# An antibody Fv against a RelE/ParE family toxin

The starting design is an antibody Fv that sits across a largely helical face of a type II toxin-antitoxin system RelE/ParE family toxin from Microbacteriaceae. All structures and binding outcomes here are computed, not measured.

Target: MIQTFAENDTERVWQRVHVRKFGPDLQRIANRKLLILDAAETINDLRVPPGNRLEQLQGNRKDQHSIRVNDQWRICFTWTPAGPIDVEITDYH

Starting design: VH: EVQLVQSGAEVKKPGASVKVSCKASGYSFRKYFIHWVRQAPGQGLEWIGYIHLSILTTTYRRKFQGRVTMTADTSTSTVYMELSSLRSEDTAVYYCARLDVGLGALAYWGQGTLVTVSS VL: DVQVTQSPSSLSASVGDRVTITCRSSQSLRIYDGVNYLSWYLHKPGKAPQLLIYEGSNRLSGVPDRFSGSGSGTDFTLTISSLQPEDFATYYCQQEFDYQGTFGQGTKVEIK

Predicted starting complex, target first:
Amino acid sequence: MIQTFAENDTERVWQRVHVRKFGPDLQRIANRKLLILDAAETINDLRVPPGNRLEQLQGNRKDQHSIRVNDQWRICFTWTPAGPIDVEITDYH
Amino acid sequence: EVQLVQSGAEVKKPGASVKVSCKASGYSFRKYFIHWVRQAPGQGLEWIGYIHLSILTTTYRRKFQGRVTMTADTSTSTVYMELSSLRSEDTAVYYCARLDVGLGALAYWGQGTLVTVSS
Amino acid sequence: DVQVTQSPSSLSASVGDRVTITCRSSQSLRIYDGVNYLSWYLHKPGKAPQLLIYEGSNRLSGVPDRFSGSGSGTDFTLTISSLQPEDFATYYCQQEFDYQGTFGQGTKVEIK
């Protein structure tokens, strides 16, 4: 179960409230991915489906993971025993 | 076993309101969406809206906005749909259904509640 | 709003026939590769609707393997490979891509 969000716009996408900086298709795909993240019981649940492209981040963010939304966007989060924290829709560039 | 049990049939006059209940059992009540769907005589299935039980938010089809209210009582694991300003075209069987987040689909359905609106 | 349109509206068939029903969406329902926000239901008079296919092509556990879903994006097909007596019913597709659970108008499958 998602514990916290790193930003208000990601939380609004979770709540299905319109966010101007995201296109409507991006918001709908990201919402579905957030629901999958919320339902995960372990980090390994997110390796399936393989289209999630679960990754551990590098460097000073190595405590974080991400799953793919599309070619441009990912959802980043820190995994804890209680569930994901600091969940954020992030531009993957 | 997952079950959704709805309240009994109702007969109403035009202009009245109806409140249909849907009692859930056999799963963690707060983890899912409950949708409401109706079928009028001779018609197809018509989606009304849903309530997200985790954050208690609702989404209604535009046609019903302003006439429908969905609520939940977590102590009794029951969701309610209230439809106001009833018209004869609101005569239908009303279903509650649980969205399974993992499936993205309505996997479990209540038995239906007939609401008849007649003068 | 996303619209879904089924074809045909009705058909007559015999036990053992292969039946194909199509659903077309006004916009893409694709979430990611192999996953679409489209489901298929069976509905008989006096009974609650019954989920058959989710995510475009995934059969729900307990649904007979004669039912299959295919397609992606805007065009989807439900196939019954060999129609059985219990399969005479009305079939619906549903999308939820735009957070609204829009149903197709239905396809009634009747005994010939």

Numbering is sequential along each chain. H: and L: mark the heavy and light chains, and target residues have no prefix.

Target Arg16 is surrounded by H:Phe33, H:Tyr50, L:Glu96 and L:Tyr99. Arg32 forms a salt bridge with L:Glu55 and hydrogen bonds with the CDR-H3 backbone. H:Val101 rests on Leu35, and L:Phe97 lies against Arg28 and Ile29.

## CDR-L1 and CDR-H3

Is L:Tyr32Ser a downgrade from the starting design? No, it is predicted to be essentially a lateral move. The tyrosine lay against Lys33 and Pro49, whereas serine hydrogen bonds to Asp25 in a shifted pose. L:Tyr99 also loses its bond to the Gln27 backbone, so gains and losses may cancel. The starting design remains the current lead.

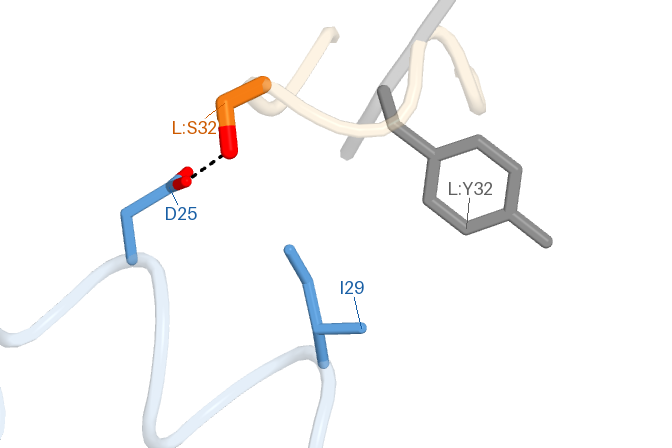
L:Tyr32Ser near Asp25 and Ile29, with the old binder laid onto the new pose, the old side chain gray, the new one orange and target residues blue. In every panel, a dashed line is a polar contact in that particular model; some don't hold up in repeat predictions, and the text doesn't count them.

Can H:Gly102Tyr go in without a predicted loss of binding? Yes, binding is expected to improve, and this mutant becomes the current lead. Glycine offered a backbone hydrogen bond to Arg32, while tyrosine instead covers Ile36 and Ala39. Burying that nonpolar surface probably explains the gain.

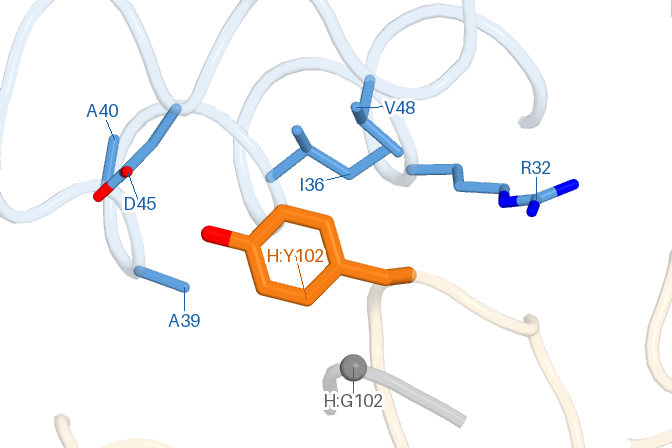
H:Gly102Tyr with Arg32, Ile36, Ala39 and Val48.

Does L:Tyr32Ser lose predicted affinity in this new background? No, it gains, and the substitution is kept. Here serine trades the tyrosine's contacts with Arg68 and Asn70 for a hydrogen bond to Asp25. Elsewhere the heavy chain picks up Trp14 and Asp38. The value of this serine seems to depend on how the rest of the binder sits.

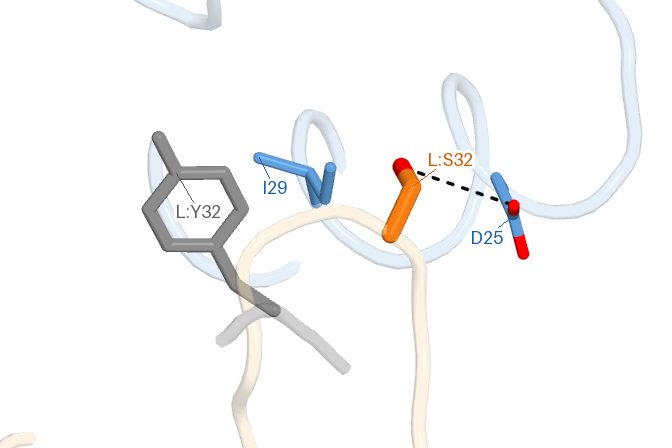
L:Tyr32Ser near Asp25 and Ile29, with the old binder superimposed on the new pose.

## Around Trp14 and Arg16

How does H:Tyr50Arg alter recognition of the target? Predicted recognition worsens sharply, and the mutant is dropped. The CDR-H2 tyrosine hydrogen bonded to Arg16, and with arginine no reliable binding mode emerges. Repulsion between the two positive side chains is a plausible cause.

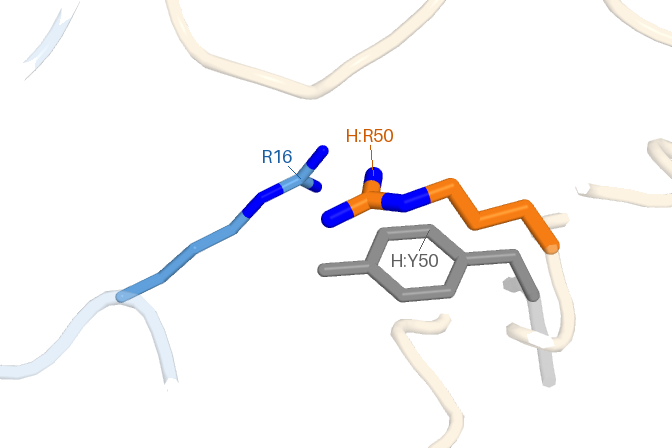
H:Tyr50Arg with Arg16.

Is the mutant combining H:His52Tyr and L:Tyr99Asp predicted to be the better binder? No, it is predicted to be far worse, and neither substitution is kept. The histidine leaned on Trp14, and the light-chain tyrosine on Arg16, Arg28 and Asn31. The mutant cannot be placed with confidence, and either added bulk or the loss of an aromatic ring could be responsible.

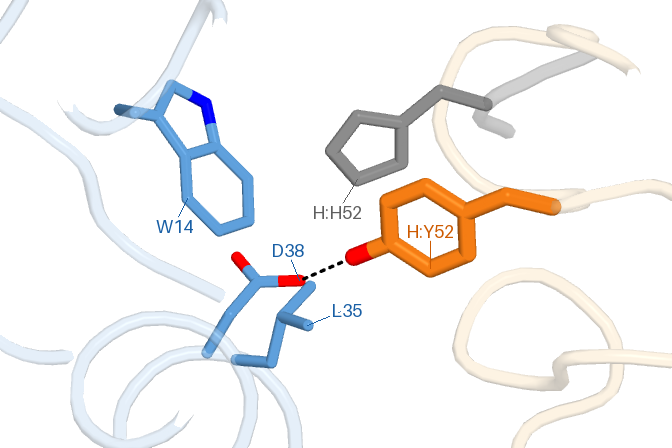
H:His52Tyr with Trp14, Leu35 and Asp38.

Should H:Phe33Gln count as a downgrade from the current lead? No, it is a predicted upgrade and is carried forward. Phenylalanine pressed against Arg16 and Leu35, which glutamine only grazes. Its CDR-H1 neighbours gain contacts, H:Lys31 with Met1 and H:Tyr32 with Ala39, suggesting that a slimmer, polar side chain lets the loop settle.

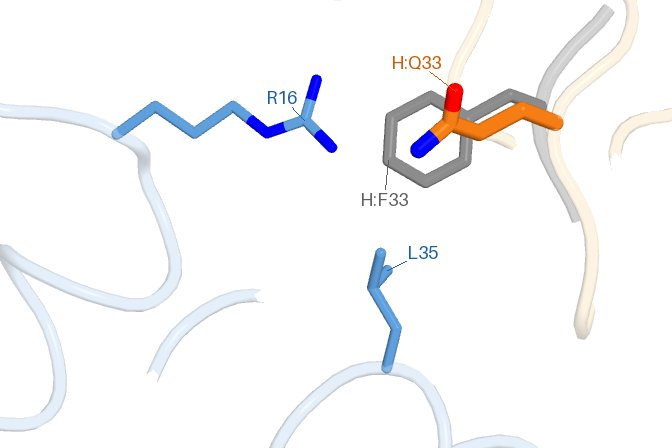
H:Phe33Gln with Arg16 and Leu35.

## Along the helix from Arg28 to the Glu41 loop

Can H:Lys31Leu be made at no expected cost to binding? No, predicted binding drops steeply, so lysine stays. It touches Met1 and Ala39 and hydrogen bonds to the backbone of Ala39 and Ala40, while leucine retains only Met1. Exposed carbonyls at the end of a helix suit a positive amine, which probably explains the preference.

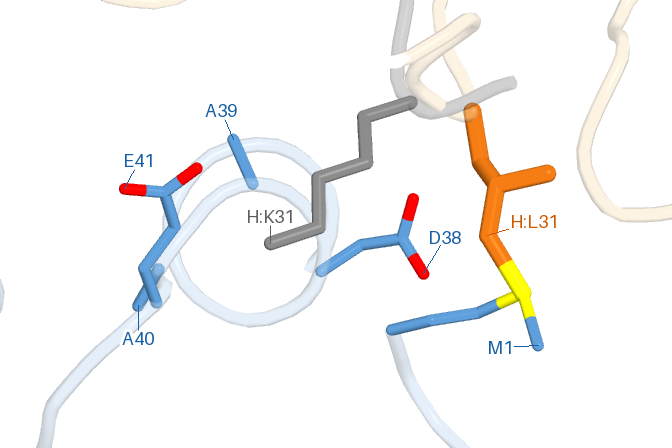
H:Lys31Leu with Met1, Asp38, Ala39 and Ala40.

Does the H:Ser28Asn mutant lose modelled affinity? No, it is about preserved, and the current lead stands. Serine only brushes Glu41, and asparagine finds no lasting partner, so this edge of CDR-H1 appears to contribute little.

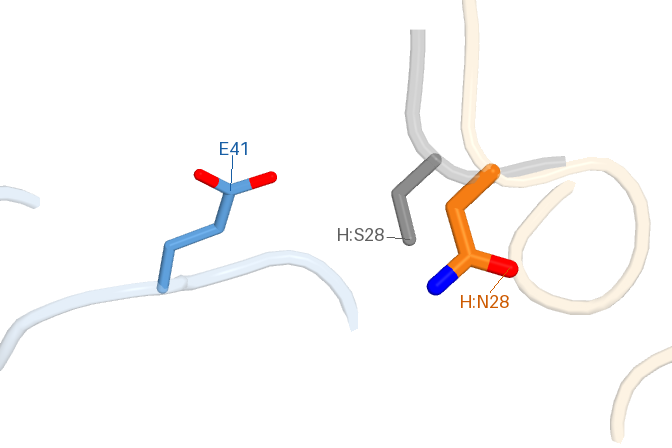
H:Ser28Asn with Glu41.

What does H:Val101Leu do to recognition? It is computed to become much worse, and valine is retained. This CDR-H3 valine meets both Leu35 and Ile36, but leucine meets only Leu35. Although both side chains are hydrophobic, the longer one may fit poorly against the helix.

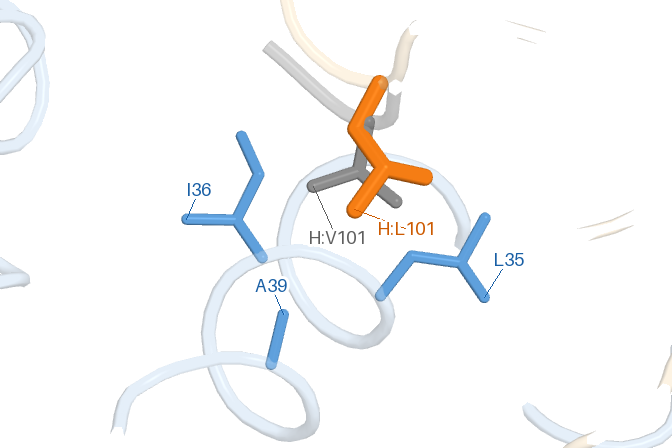
H:Val101Leu with Leu35, Ile36 and Ala39.

Is L:Tyr99Phe predicted to give a better binder? No, the prediction is far worse, and the mutant is set aside. Without its hydroxyl, the CDR-L3 ring keeps Arg28 and Asn31 but leaves Arg16. CDR-H1 also loses contacts with Met1 and Ala39, so the hydroxyl may help seat the whole binder.

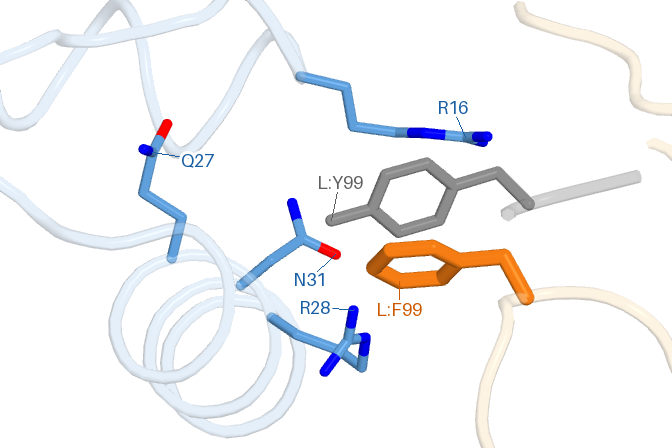
L:Tyr99Phe with Arg16, Gln27, Arg28 and Asn31.

Is pairing H:Arg30Phe with L:Glu96Asp a downgrade? Yes, it is a predicted downgrade, and neither is kept. Aspartate preserves the backbone hydrogen bond to Arg28 and adds a salt bridge to it. However, phenylalanine scarcely reaches Met1, where the arginine rested, and neighbouring contacts with Met1 and Ala39 disappear. These losses may outweigh the new bridge, though the two effects cannot be separated.

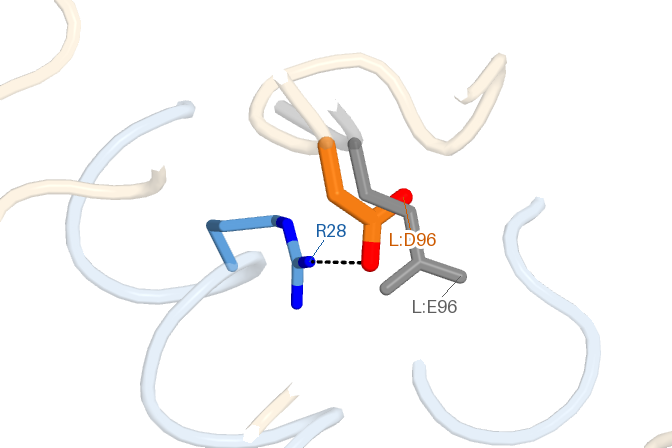
L:Glu96Asp with Arg28.

## Arg32 and the surrounding face

Can H:Gly104Tyr be introduced without sacrificing predicted binding? Yes, binding is expected to improve, and this mutant becomes the current lead. Glycine hardly reached Arg32, whereas tyrosine lies against Arg32 and Leu35 and hydrogen bonds to Arg16. A ring with a polar tip seems well matched to this mixed surface, even though L:Glu96 loses its bond to Arg28.

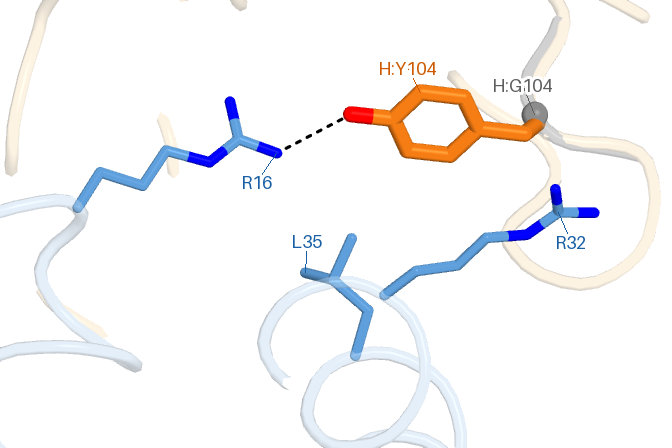
H:Gly104Tyr with Arg16, Arg32 and Leu35.

Does H:Leu103Val give up any computed affinity? No, it stays about level, and the current lead is unchanged. Both side chains merely skim Arg32, so shortening this CDR-H3 residue probably removes little of value, although H:Tyr102 slips off Pro49.

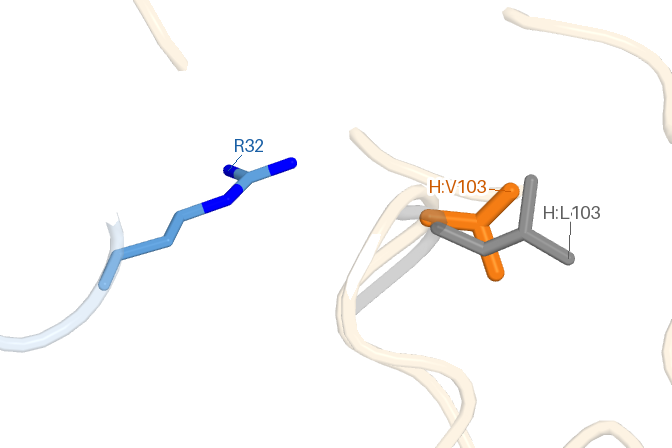
H:Leu103Val with Arg32.

How does H:Lys31Glu affect recognition? Predicted recognition worsens greatly, and lysine stays. Glutamate touches Met1 and Asp38 but cannot donate the hydrogen bonds to the Ala39 and Ala40 backbone. Leucine lost the same bonds, which points to their importance, and a negative charge beside Asp38 may add a penalty.

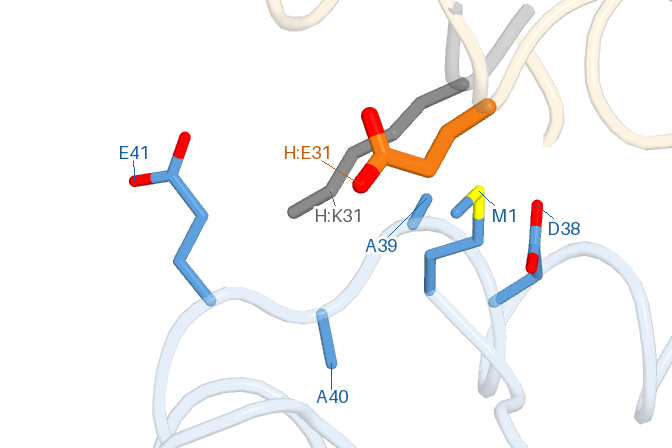
H:Lys31Glu with Met1, Asp38, Ala39 and Ala40.

With H:Tyr104 present, is L:Tyr99Phe predicted to bind better? No, it is predicted to bind worse and is not kept. Both rings now contact Arg16, but H:Tyr104 loses its hydrogen bond to that residue, and H:Lys31 loses its bond to Ala40. Again, the hydroxyl seems to act indirectly.

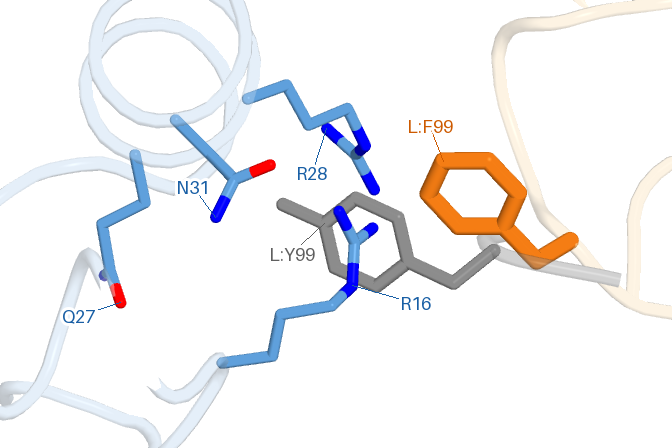
L:Tyr99Phe beside Arg16, Gln27, Arg28 and Asn31.

## The nonpolar surfaces at Ile29 and Ile36

Is combining H:Tyr102Ile and L:Ile31Asp a step down from the current lead? No, it is a predicted step up, and both are carried forward. H:Ile102 keeps the tyrosine's backbone bond to Arg32 and its contacts with Ile36 and Pro49, and adds Val48. L:Asp31 keeps Ile29 but gives up Asp25 and Arg28, while nearby L:Asp33 gains a salt bridge to Arg68. Better nonpolar fit, the new bridge or both could account for the gain.

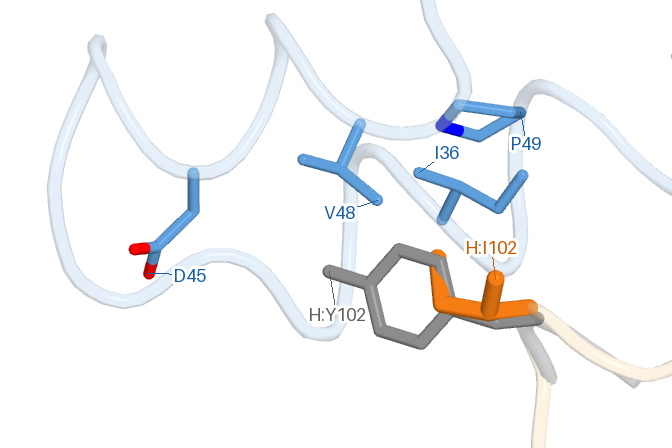
H:Tyr102Ile with Ile36, Asp45, Val48 and Pro49.

Can H:Val101Ala go in without a predicted penalty? Yes, binding is expected to hold steady, though the current lead is not replaced. Alanine still reaches Leu35 and Ile36, while H:Ile102 loses Ile36 and Val48. Given the leucine result, this site appears to tolerate shrinking better than growing.

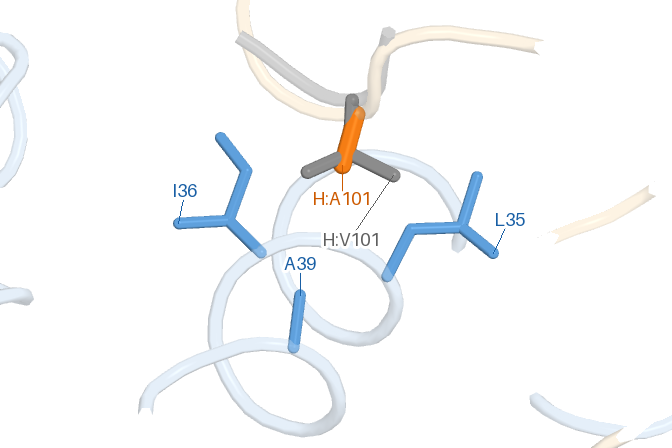
H:Val101Ala with Leu35, Ile36 and Ala39.

Does the H:Val101Thr mutant lose predicted affinity? No, it is roughly preserved, and valine remains. Threonine, similar in shape but more polar, keeps Leu35 and loses Ile36. Leucine lost that contact too and fared far worse, so size is a likelier explanation for its result than the missing contact.

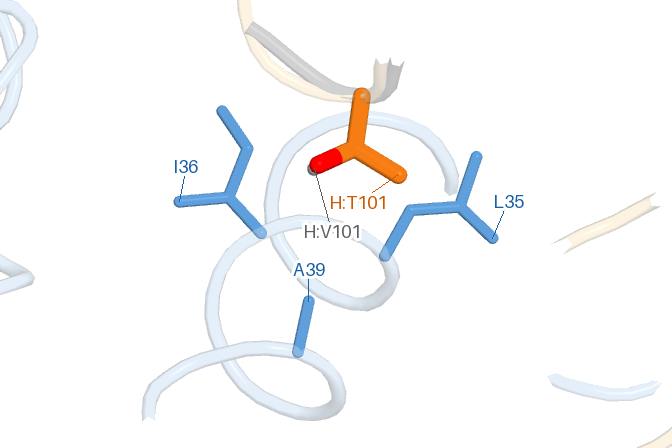
H:Val101Thr with Leu35, Ile36 and Ala39.

## The whole interface

The best design overall carries H:Phe33Gln, H:Gly102Ile, H:Gly104Tyr, L:Ile31Asp and L:Tyr32Ser. It is predicted to bind far better than the start, with a confidently modelled interface.

Final design: VH: EVQLVQSGAEVKKPGASVKVSCKASGYSFRKYQIHWVRQAPGQGLEWIGYIHLSILTTTYRRKFQGRVTMTADTSTSTVYMELSSLRSEDTAVYYCARLDVILYALAYWGQGTLVTVSS VL: DVQVTQSPSSLSASVGDRVTITCRSSQSLRDSDGVNYLSWYLHKPGKAPQLLIYEGSNRLSGVPDRFSGSGSGTDFTLTISSLQPEDFATYYCQQEFDYQGTFGQGTKVEIK

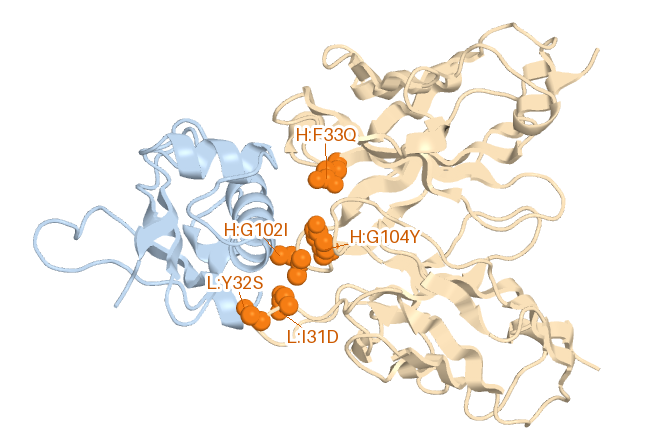
The final complex, with the target pale blue, the binder pale orange and side chains that differ from the start as orange spheres.

The predictions favor a CDR-H3 that covers the nonpolar surface of Leu35, Ile36, Val48 and Pro49. That means a side chain no larger than valine at H:101, a substantial hydrophobic one at H:102, and tyrosine at H:104 to span Leu35, Arg32 and Arg16. Around Arg16 they also favor tyrosines at H:50 and L:99, and glutamine over phenylalanine at H:33. Toward the edges, they favor lysine at H:31 for the Ala39 and Ala40 backbone and, once H:102 is filled, serine at L:32 for Asp25.

They argue against arginine at H:50, leucine or glutamate at H:31, leucine at H:101, and removing the hydroxyl from L:Tyr99.